Q: The target is a cupin domain-containing protein from Streptomycetaceae, and the binder is a nanobody.

Target sequence: MSHEPMQMQVLDVHEVEPVEVAPGITRRRLPATPRARGWMYDFAPGAQWPEEDVHEAEERYYVISGEFIDCGHRLGPGSYVVFAPGSTHRPRTETGARMLGISILTR

Starting nanobody: QLQLVESGGGLVQAGGSLRLSCTASGSTDLMGWFRQGPGKEREFVAYIDTLVDTTYYADSVKGRFTISRDNAKNTLYLQMNSLKSEDTAVYYCAADDEETFYFKYVWGKGTRVTVSS

A model of the two together, with the target as the first chain:
Amino acid sequence: MSHEPMQMQVLDVHEVEPVEVAPGITRRRLPATPRARGWMYDFAPGAQWPEEDVHEAEERYYVISGEFIDCGHRLGPGSYVVFAPGSTHRPRTETGARMLGISILTR
Amino acid sequence: QLQLVESGGGLVQAGGSLRLSCTASGSTDLMGWFRQGPGKEREFVAYIDTLVDTTYYADSVKGRFTISRDNAKNTLYLQMNSLKSEDTAVYYCAADDEETFYFKYVWGKGTRVTVSS
Repeated sequence: MSHEPMQMQVLDVHEVEPVEVAPGITRRRLPATPRARGWMYDFAPGAQWPEEDVHEAEERYYVISGEFIDCGHRLGPGSYVVFAPGSTHRPRTETGARMLGISILTR
Repeated sequence: QLQLVESGGGLVQAGGSLRLSCTASGSTDLMGWFRQGPGKEREFVAYIDTLVDTTYYADSVKGRFTISRDNAKNTLYLQMNSLKSEDTAVYYCAADDEETFYFKYVWGKGTRVTVSS
């Protein structure tokens, strides 16, 4: 049985082309593994995710800049948010905001 | 919405080989294969992330299966060698859904692989 050494993946996120996924919302996908997904989202002023979807994974996000309004909270830079599998939310921003999102996949 | 169509399943004797294909209706960087054996939960088989040119395999298939992709055709392949009866399953193509805020897979309808002894 061979073992691979620990692998490091490096991405300069500024070189990833953003993709518009909803009006006023773009994202950049980060490197994936079987256990996790990641992205960086940019919301223009006034943007809101268009509808809630049920998700299969634990979701987390960290607010990089601006302010999100989500689940009754105002979340400024440095806010770290965790959502259990099966939860829903619909983040929005009044002023524009950026977050780093992570999904933790279950086996 | 992205759609995935698998093909290439069939009946094969143990020790044999099969090649599965999955054609996507649009571009996506993240595709893979899962399988579900009789009475079992769906399990990860292999995945490819073309953003960083990285592949991943379940331990049970390492060295026997090879995932690959033809980006020009939006087609994912799974070359399955040295097949065992334990590989009998419906094989599903999967891709990440790029239209949701949080993680979600898009699934194909599956293609059946039966490995006889």

Where is the site?

A: It spans several strands and loops of the target. It includes the arginines R27, R29 and R37, a loop from A32 to P34, and an aromatic-rich area around Y41, W49, H55 and H89. Numbering runs sequentially along each chain, without an antibody scheme. Every structure and binding effect here is computed, not measured.

Q: Call the best design so far the parent. If Y102L were the only difference from the starting parent, would binding remain the same?

A: No, it is predicted to decrease. The binder's Y102 rests against target D53, H55 and E59, whereas leucine only grazes target R27 and E51. The backbone hydrogen bond between binder E98 and target R27 also disappears. Leucine seems a poor substitute for an aromatic ring here, and the tyrosine stays.

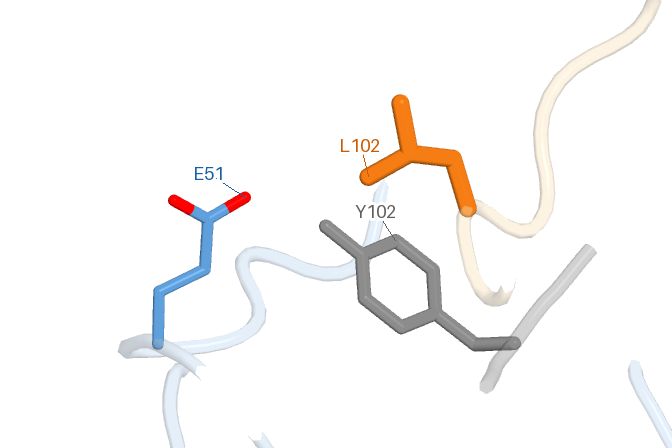
Y102L near target E51, with the old binder laid onto the new pose, the old side chain gray, the new one orange and the target blue. Throughout, dashed lines are the polar contacts of just the one model drawn; a bond that most other predictions lack is treated as absent in the text.

Q: Does D29E raise binding?

A: It doesn't; predicted binding is flat. Either acid forms a salt bridge with target R29, so the extra length of glutamate appears to add nothing. The parent is kept.

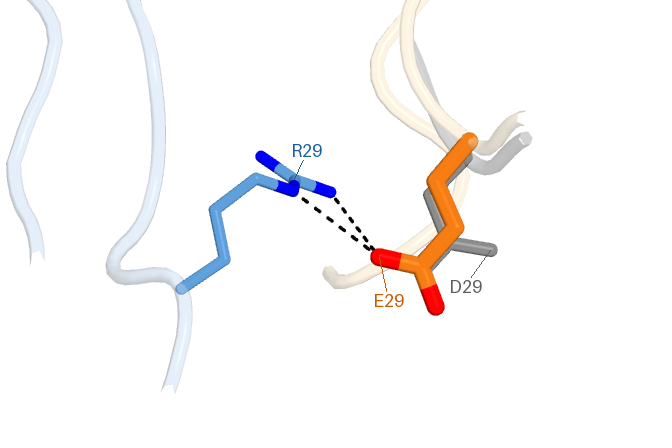
D29E beside target R29.

Q: What does L30V+Y102W do to affinity?

A: Nothing meaningful; computed affinity holds steady. Tryptophan leaves target D53, keeps H55 and E59, and reaches W39, Y61, H89 and M99. The shorter valine still meets target A32 but loses R29, and binder Y105 loses its hydrogen bond to target R37. Gains and losses may cancel, though this design cannot separate them. Neither change carries forward.

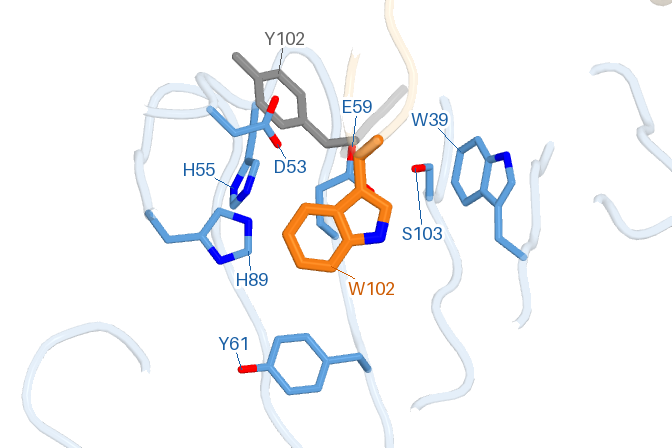
Y102W among target W39, D53, H55, E59, Y61 and H89.

Q: Is Y105E likely to make the binder stickier?

A: Yes, it is predicted to be stickier. Tyrosine offers target R37 a hydrogen bond, while glutamate forms salt bridges with both R37 and R107. A negative charge plausibly suits these positive neighbors better than a neutral ring does. The pose shifts, bringing binder F34 against target R107 and drawing the ring of binder F101 off target Y41, F43 and H89. This design becomes the parent.

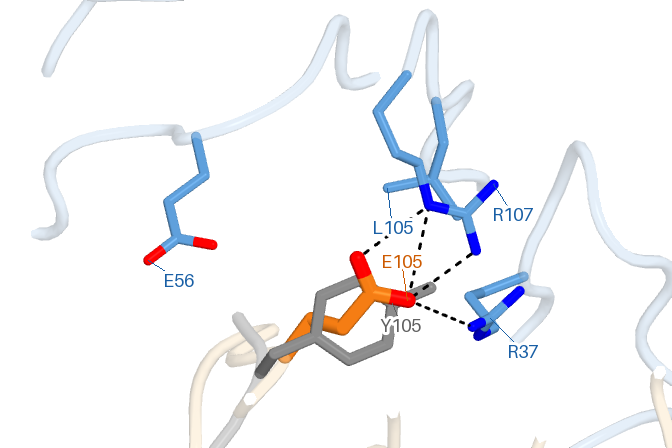
Y105E with target R37, E56, L105 and R107.

Q: After D97L+E99R, does binding go down?

A: No, it stays level in the prediction. Neither original residue has a lasting contact with the target. The new leucine brushes target R27 and the arginine lies against target V19, while binder E98 loses the salt bridge it makes with target R29 in the parent. These two positions look peripheral, and the parent stands.

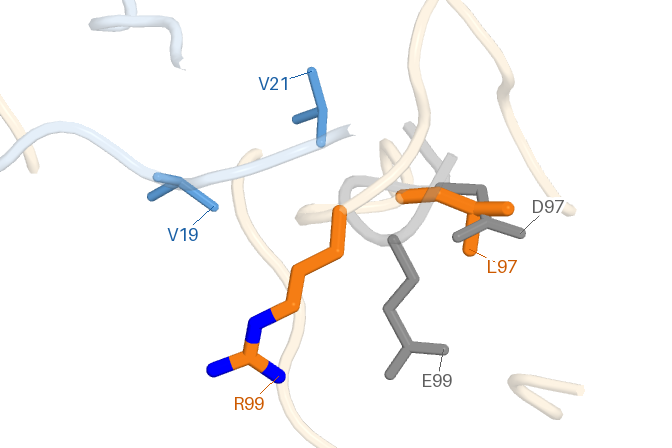
D97L+E99R with target V19 and V21.

Q: What's the verdict on Y47P?

A: Unfavorable: weaker predicted binding. Binder Y47 lies against target T33, P34 and R37 and hydrogen-bonds to that arginine. Proline retains only a faint contact with P34. It lacks tyrosine's reach and hydroxyl group, which probably explains the loss, and it may also strain the binder's backbone. Y47 stays.

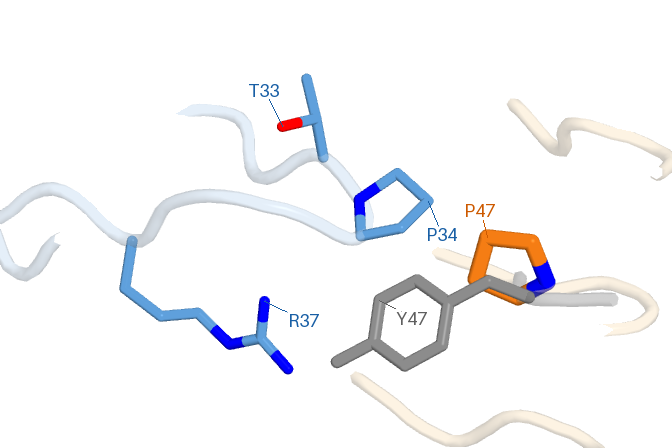
Y47P beside target T33, P34 and R37.

Q: If D96I were the only difference from the parent, would binding remain the same?

A: No, it is predicted to fall sharply. Aspartate both touches target R37 and forms a salt bridge with it. Isoleucine keeps the touch but cannot pair with the charge, and binder Y47 slips off target T33 and P34. This suggests that R37 needs an acidic partner here, beyond something to lean on. D96 stays.

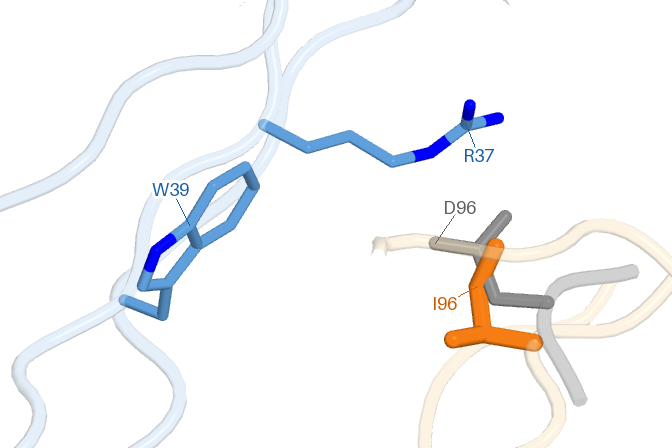
D96I with target R37 and W39.

Q: Say whether D29W+E98Q raises binding.

A: It doesn't; it lowers modelled binding. In the parent, both acids form salt bridges with target R29. Tryptophan merely rests against that arginine, and glutamine keeps only the backbone hydrogen bond to target R27. Removing both charges is a likely cause, but binder F101 also rearranges, and neither change can be blamed alone. Both are dropped.

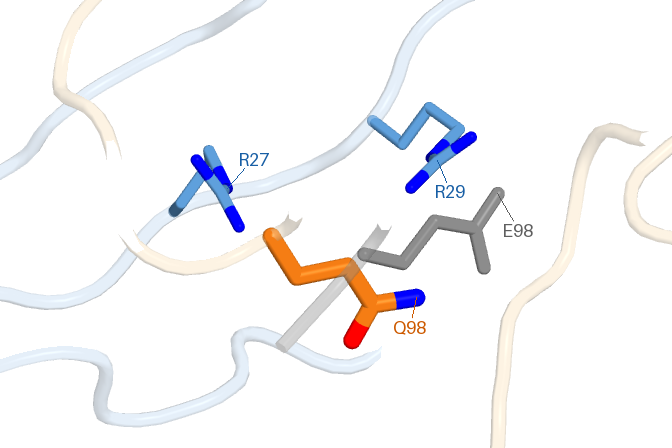
E98Q with target R27 and R29.

Q: What does T54R+D96S do to affinity?

A: It lowers predicted affinity greatly. Arginine sits against target Q9, as threonine does, but serine has no stable hold on the target, so the salt bridge from position 96 to target R37 is gone. Given the D96I result, the missing acid is the likelier cause, although T54R may contribute. The parent is unchanged.

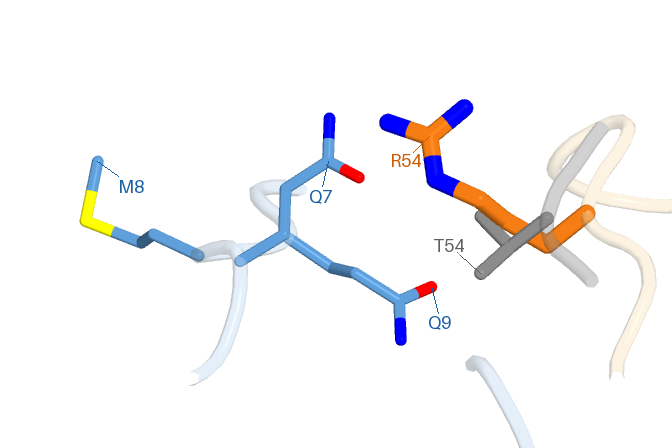
T54R near target Q7, M8 and Q9.

Q: Is T54S+E98D likely to make the binder stickier?

A: No, binding is expected to be unchanged. Serine only skims target Q9. The shorter acid at 98 loses the salt bridge to target R29 but preserves the backbone hydrogen bond to target R27. That particular bridge therefore seems dispensable, at least with binder D29 still present. Neither change is adopted.

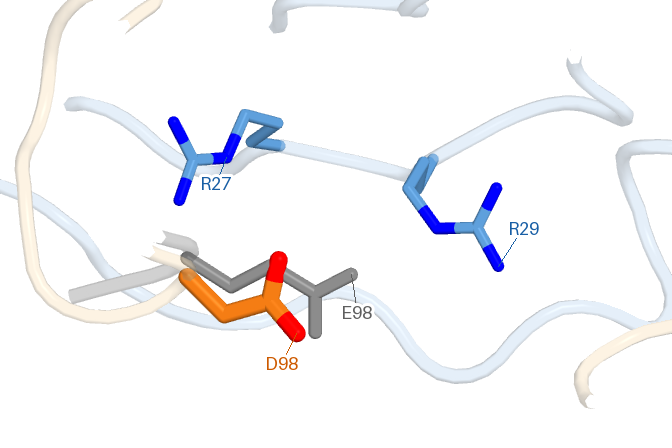
E98D with target R27 and R29.

Q: With E98G+E105Y, does binding go down?

A: Yes, computed binding goes far down. Glycine keeps the backbone bond to target R27 but gives up the salt bridge to R29. Tyrosine touches and hydrogen-bonds to target R37, replacing glutamate's bridges to R37 and R107. The pose shifts, and binder D96 loses R37 as well. The damage probably reflects several charge pairs failing together. The parent stays.

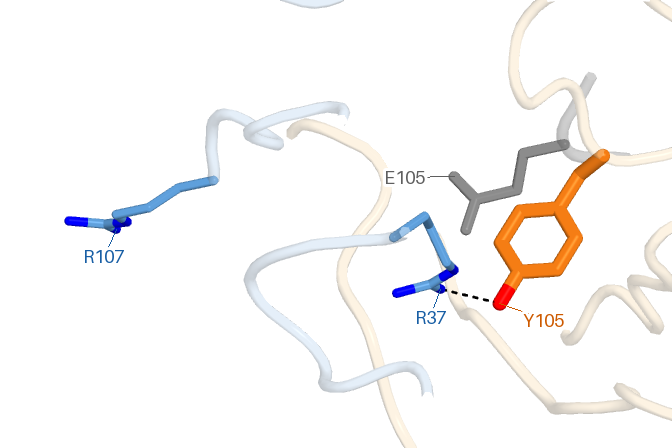
E105Y with target R37 and R107.

Q: What's the verdict on D96W+E98Y?

A: Unfavorable: much weaker predicted binding. Bulky aromatics replace the acids that pair with target R37 and R29. This design has no reliable modelled placement, so its contacts cannot explain the result. The drop agrees with the earlier losses of D96, and both changes are discarded.

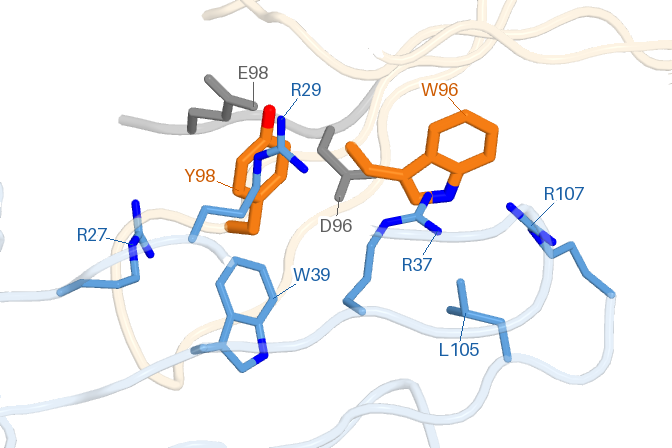
D96W+E98Y laid onto the parent's pose, with target R27, R29, R37, W39, L105 and R107.

Q: If L30Y+E105Y were all that differed from the parent, would binding remain the same?

A: No, it is expected to decrease. Tyrosine at binder position 30 meets the same target residues as leucine: R29, A32 and R37. Tyrosine at 105 hydrogen-bonds to target R37 and the P34 backbone and touches target L105, but glutamate's salt bridges vanish. So does the bridge from binder D49 to target R29. The new neutral contacts apparently do not repay the charged ones, and the parent is kept.

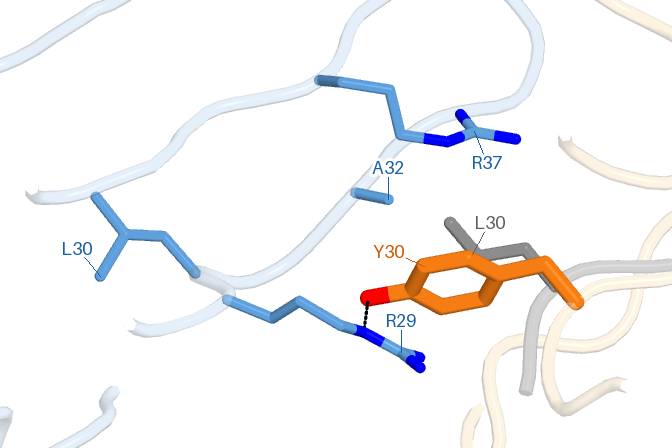
Binder L30Y with target R29, L30, A32 and R37.

Q: Does D96R raise binding?

A: It doesn't; it lowers predicted binding severely. A positive side chain replaces the acid that pairs with target R37. Repulsion is a reasonable inference, though the pose is too uncertain to show where the new arginine goes. D96 is retained.

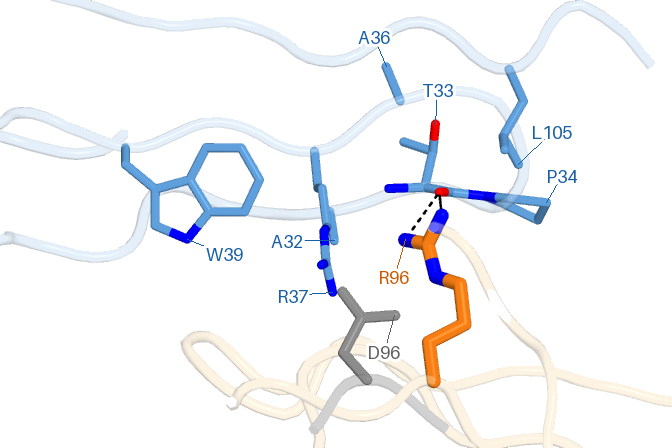
D96R with target R37, W39 and L105 and nearby A32, T33 and P34.

Q: What does F103V do to affinity?

A: Nothing meaningful; modelled affinity holds. Phenylalanine contacts target R37, W39, A57 and L105, while valine contacts R27 and W39. Binder F101 also loses its backbone hydrogen bond to target Y41. The contacts do not explain why these losses cost so little. The parent keeps F103.

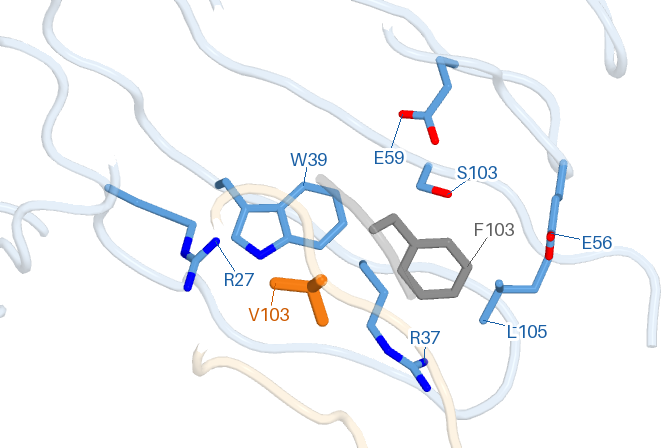
F103V among target R27, R37, W39, E56, E59, S103 and L105.

Q: Is F101L+Y102F likely to make the binder stickier?

A: Yes, stickier by the prediction. In the parent, binder Y102 touches only target D53. The pose now shifts, and phenylalanine settles among target W39, H55, E59, Y61, H89 and G101. At binder position 101, leucine keeps the backbone bond to target Y41 and the contact with W49, trading V21, P50 and E51 for packing against Y41, D53 and P91.

A smaller neighbor and a ring without a hydroxyl may together fit this aromatic pocket better, but neither change can take the credit alone. This design becomes the parent, with E105 still in place.

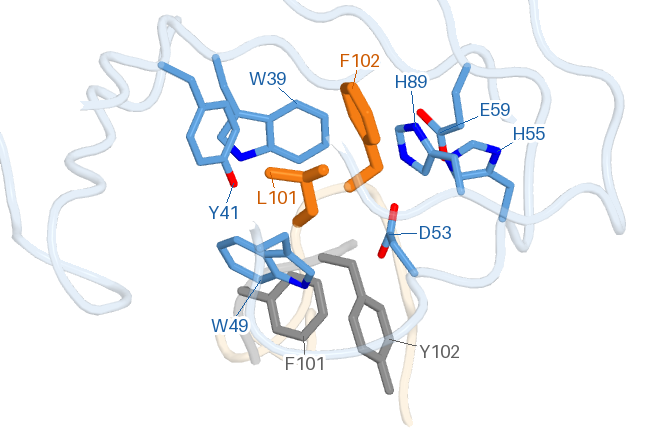
F101L+Y102F with target W39, Y41, W49, D53, H55, E59 and H89, the old binder laid onto the new pose.

Q: After E105Y alone in this parent, does binding go down?

A: Yes, predicted binding drops steeply. Glutamate bridges to target R37 and R107 and makes a backbone hydrogen bond with target E56. Tyrosine manages just a hydrogen bond to R37. Binder F34 also parts from target R107, and binder F102 from target H89. This isolates the change that earlier appears in pairs, and supports the idea that the acid anchors the interface. E105 stays.

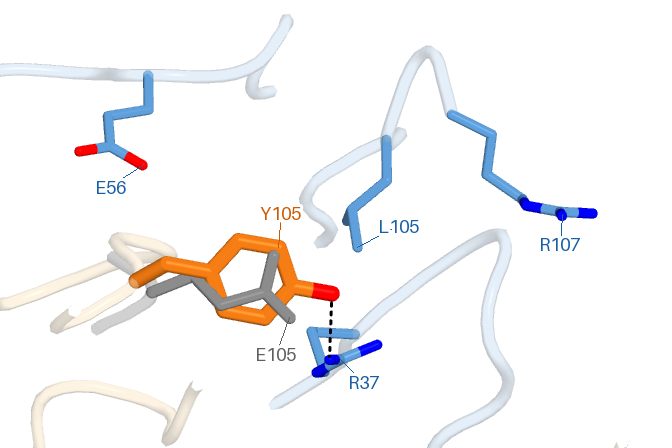
E105Y with target R37, E56, L105 and R107.

Q: What's the verdict on T100G?

A: Indifferent: no real change in computed binding. This position hydrogen-bonds to target R27 through its backbone, which glycine can also do, so the side chain seems to matter little. Binder K104 gains a salt bridge to target D53 and a hydrogen bond to the target's V54 backbone, without evident benefit. The parent is kept.

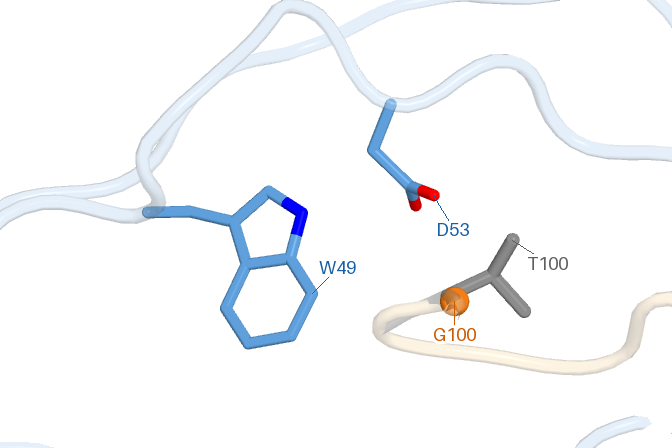
T100G with target W49 and D53.

Q: Which design is best overall?

A: The one carrying F101L+Y102F+Y105E. It is predicted to bind far better than the start, with moderate confidence in the modelled interface.

Its sequence: QLQLVESGGGLVQAGGSLRLSCTASGSTDLMGWFRQGPGKEREFVAYIDTLVDTTYYADSVKGRFTISRDNAKNTLYLQMNSLKSEDTAVYYCAADDEETLFFKEVWGKGTRVTVSS

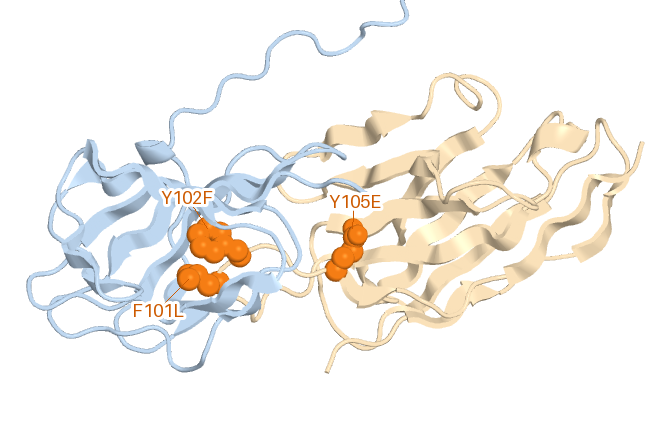
The whole final complex, with the target pale blue, the binder pale orange and the side chains of F101L+Y102F+Y105E as orange spheres.

Q: What does this target want from a binder?

A: Above all, the predictions favor acids facing its arginines: binder D96 against target R37, and binder E105 against R37 and R107. Acidic partners for target R29, such as binder D49, also appear useful. They favor leucine at 101 together with phenylalanine at 102, the ring seated among target W39, H55, Y61 and H89, and a tyrosine at 47 that reaches target R37. Binder positions 98 and 100 hold target R27 through the backbone, and 100 and 103 tolerate smaller side chains.

The changes to avoid are a neutral or positive residue at 96, tyrosine at 105, proline at 47, leucine at 102, and removal of the acids at 29 and 98 together.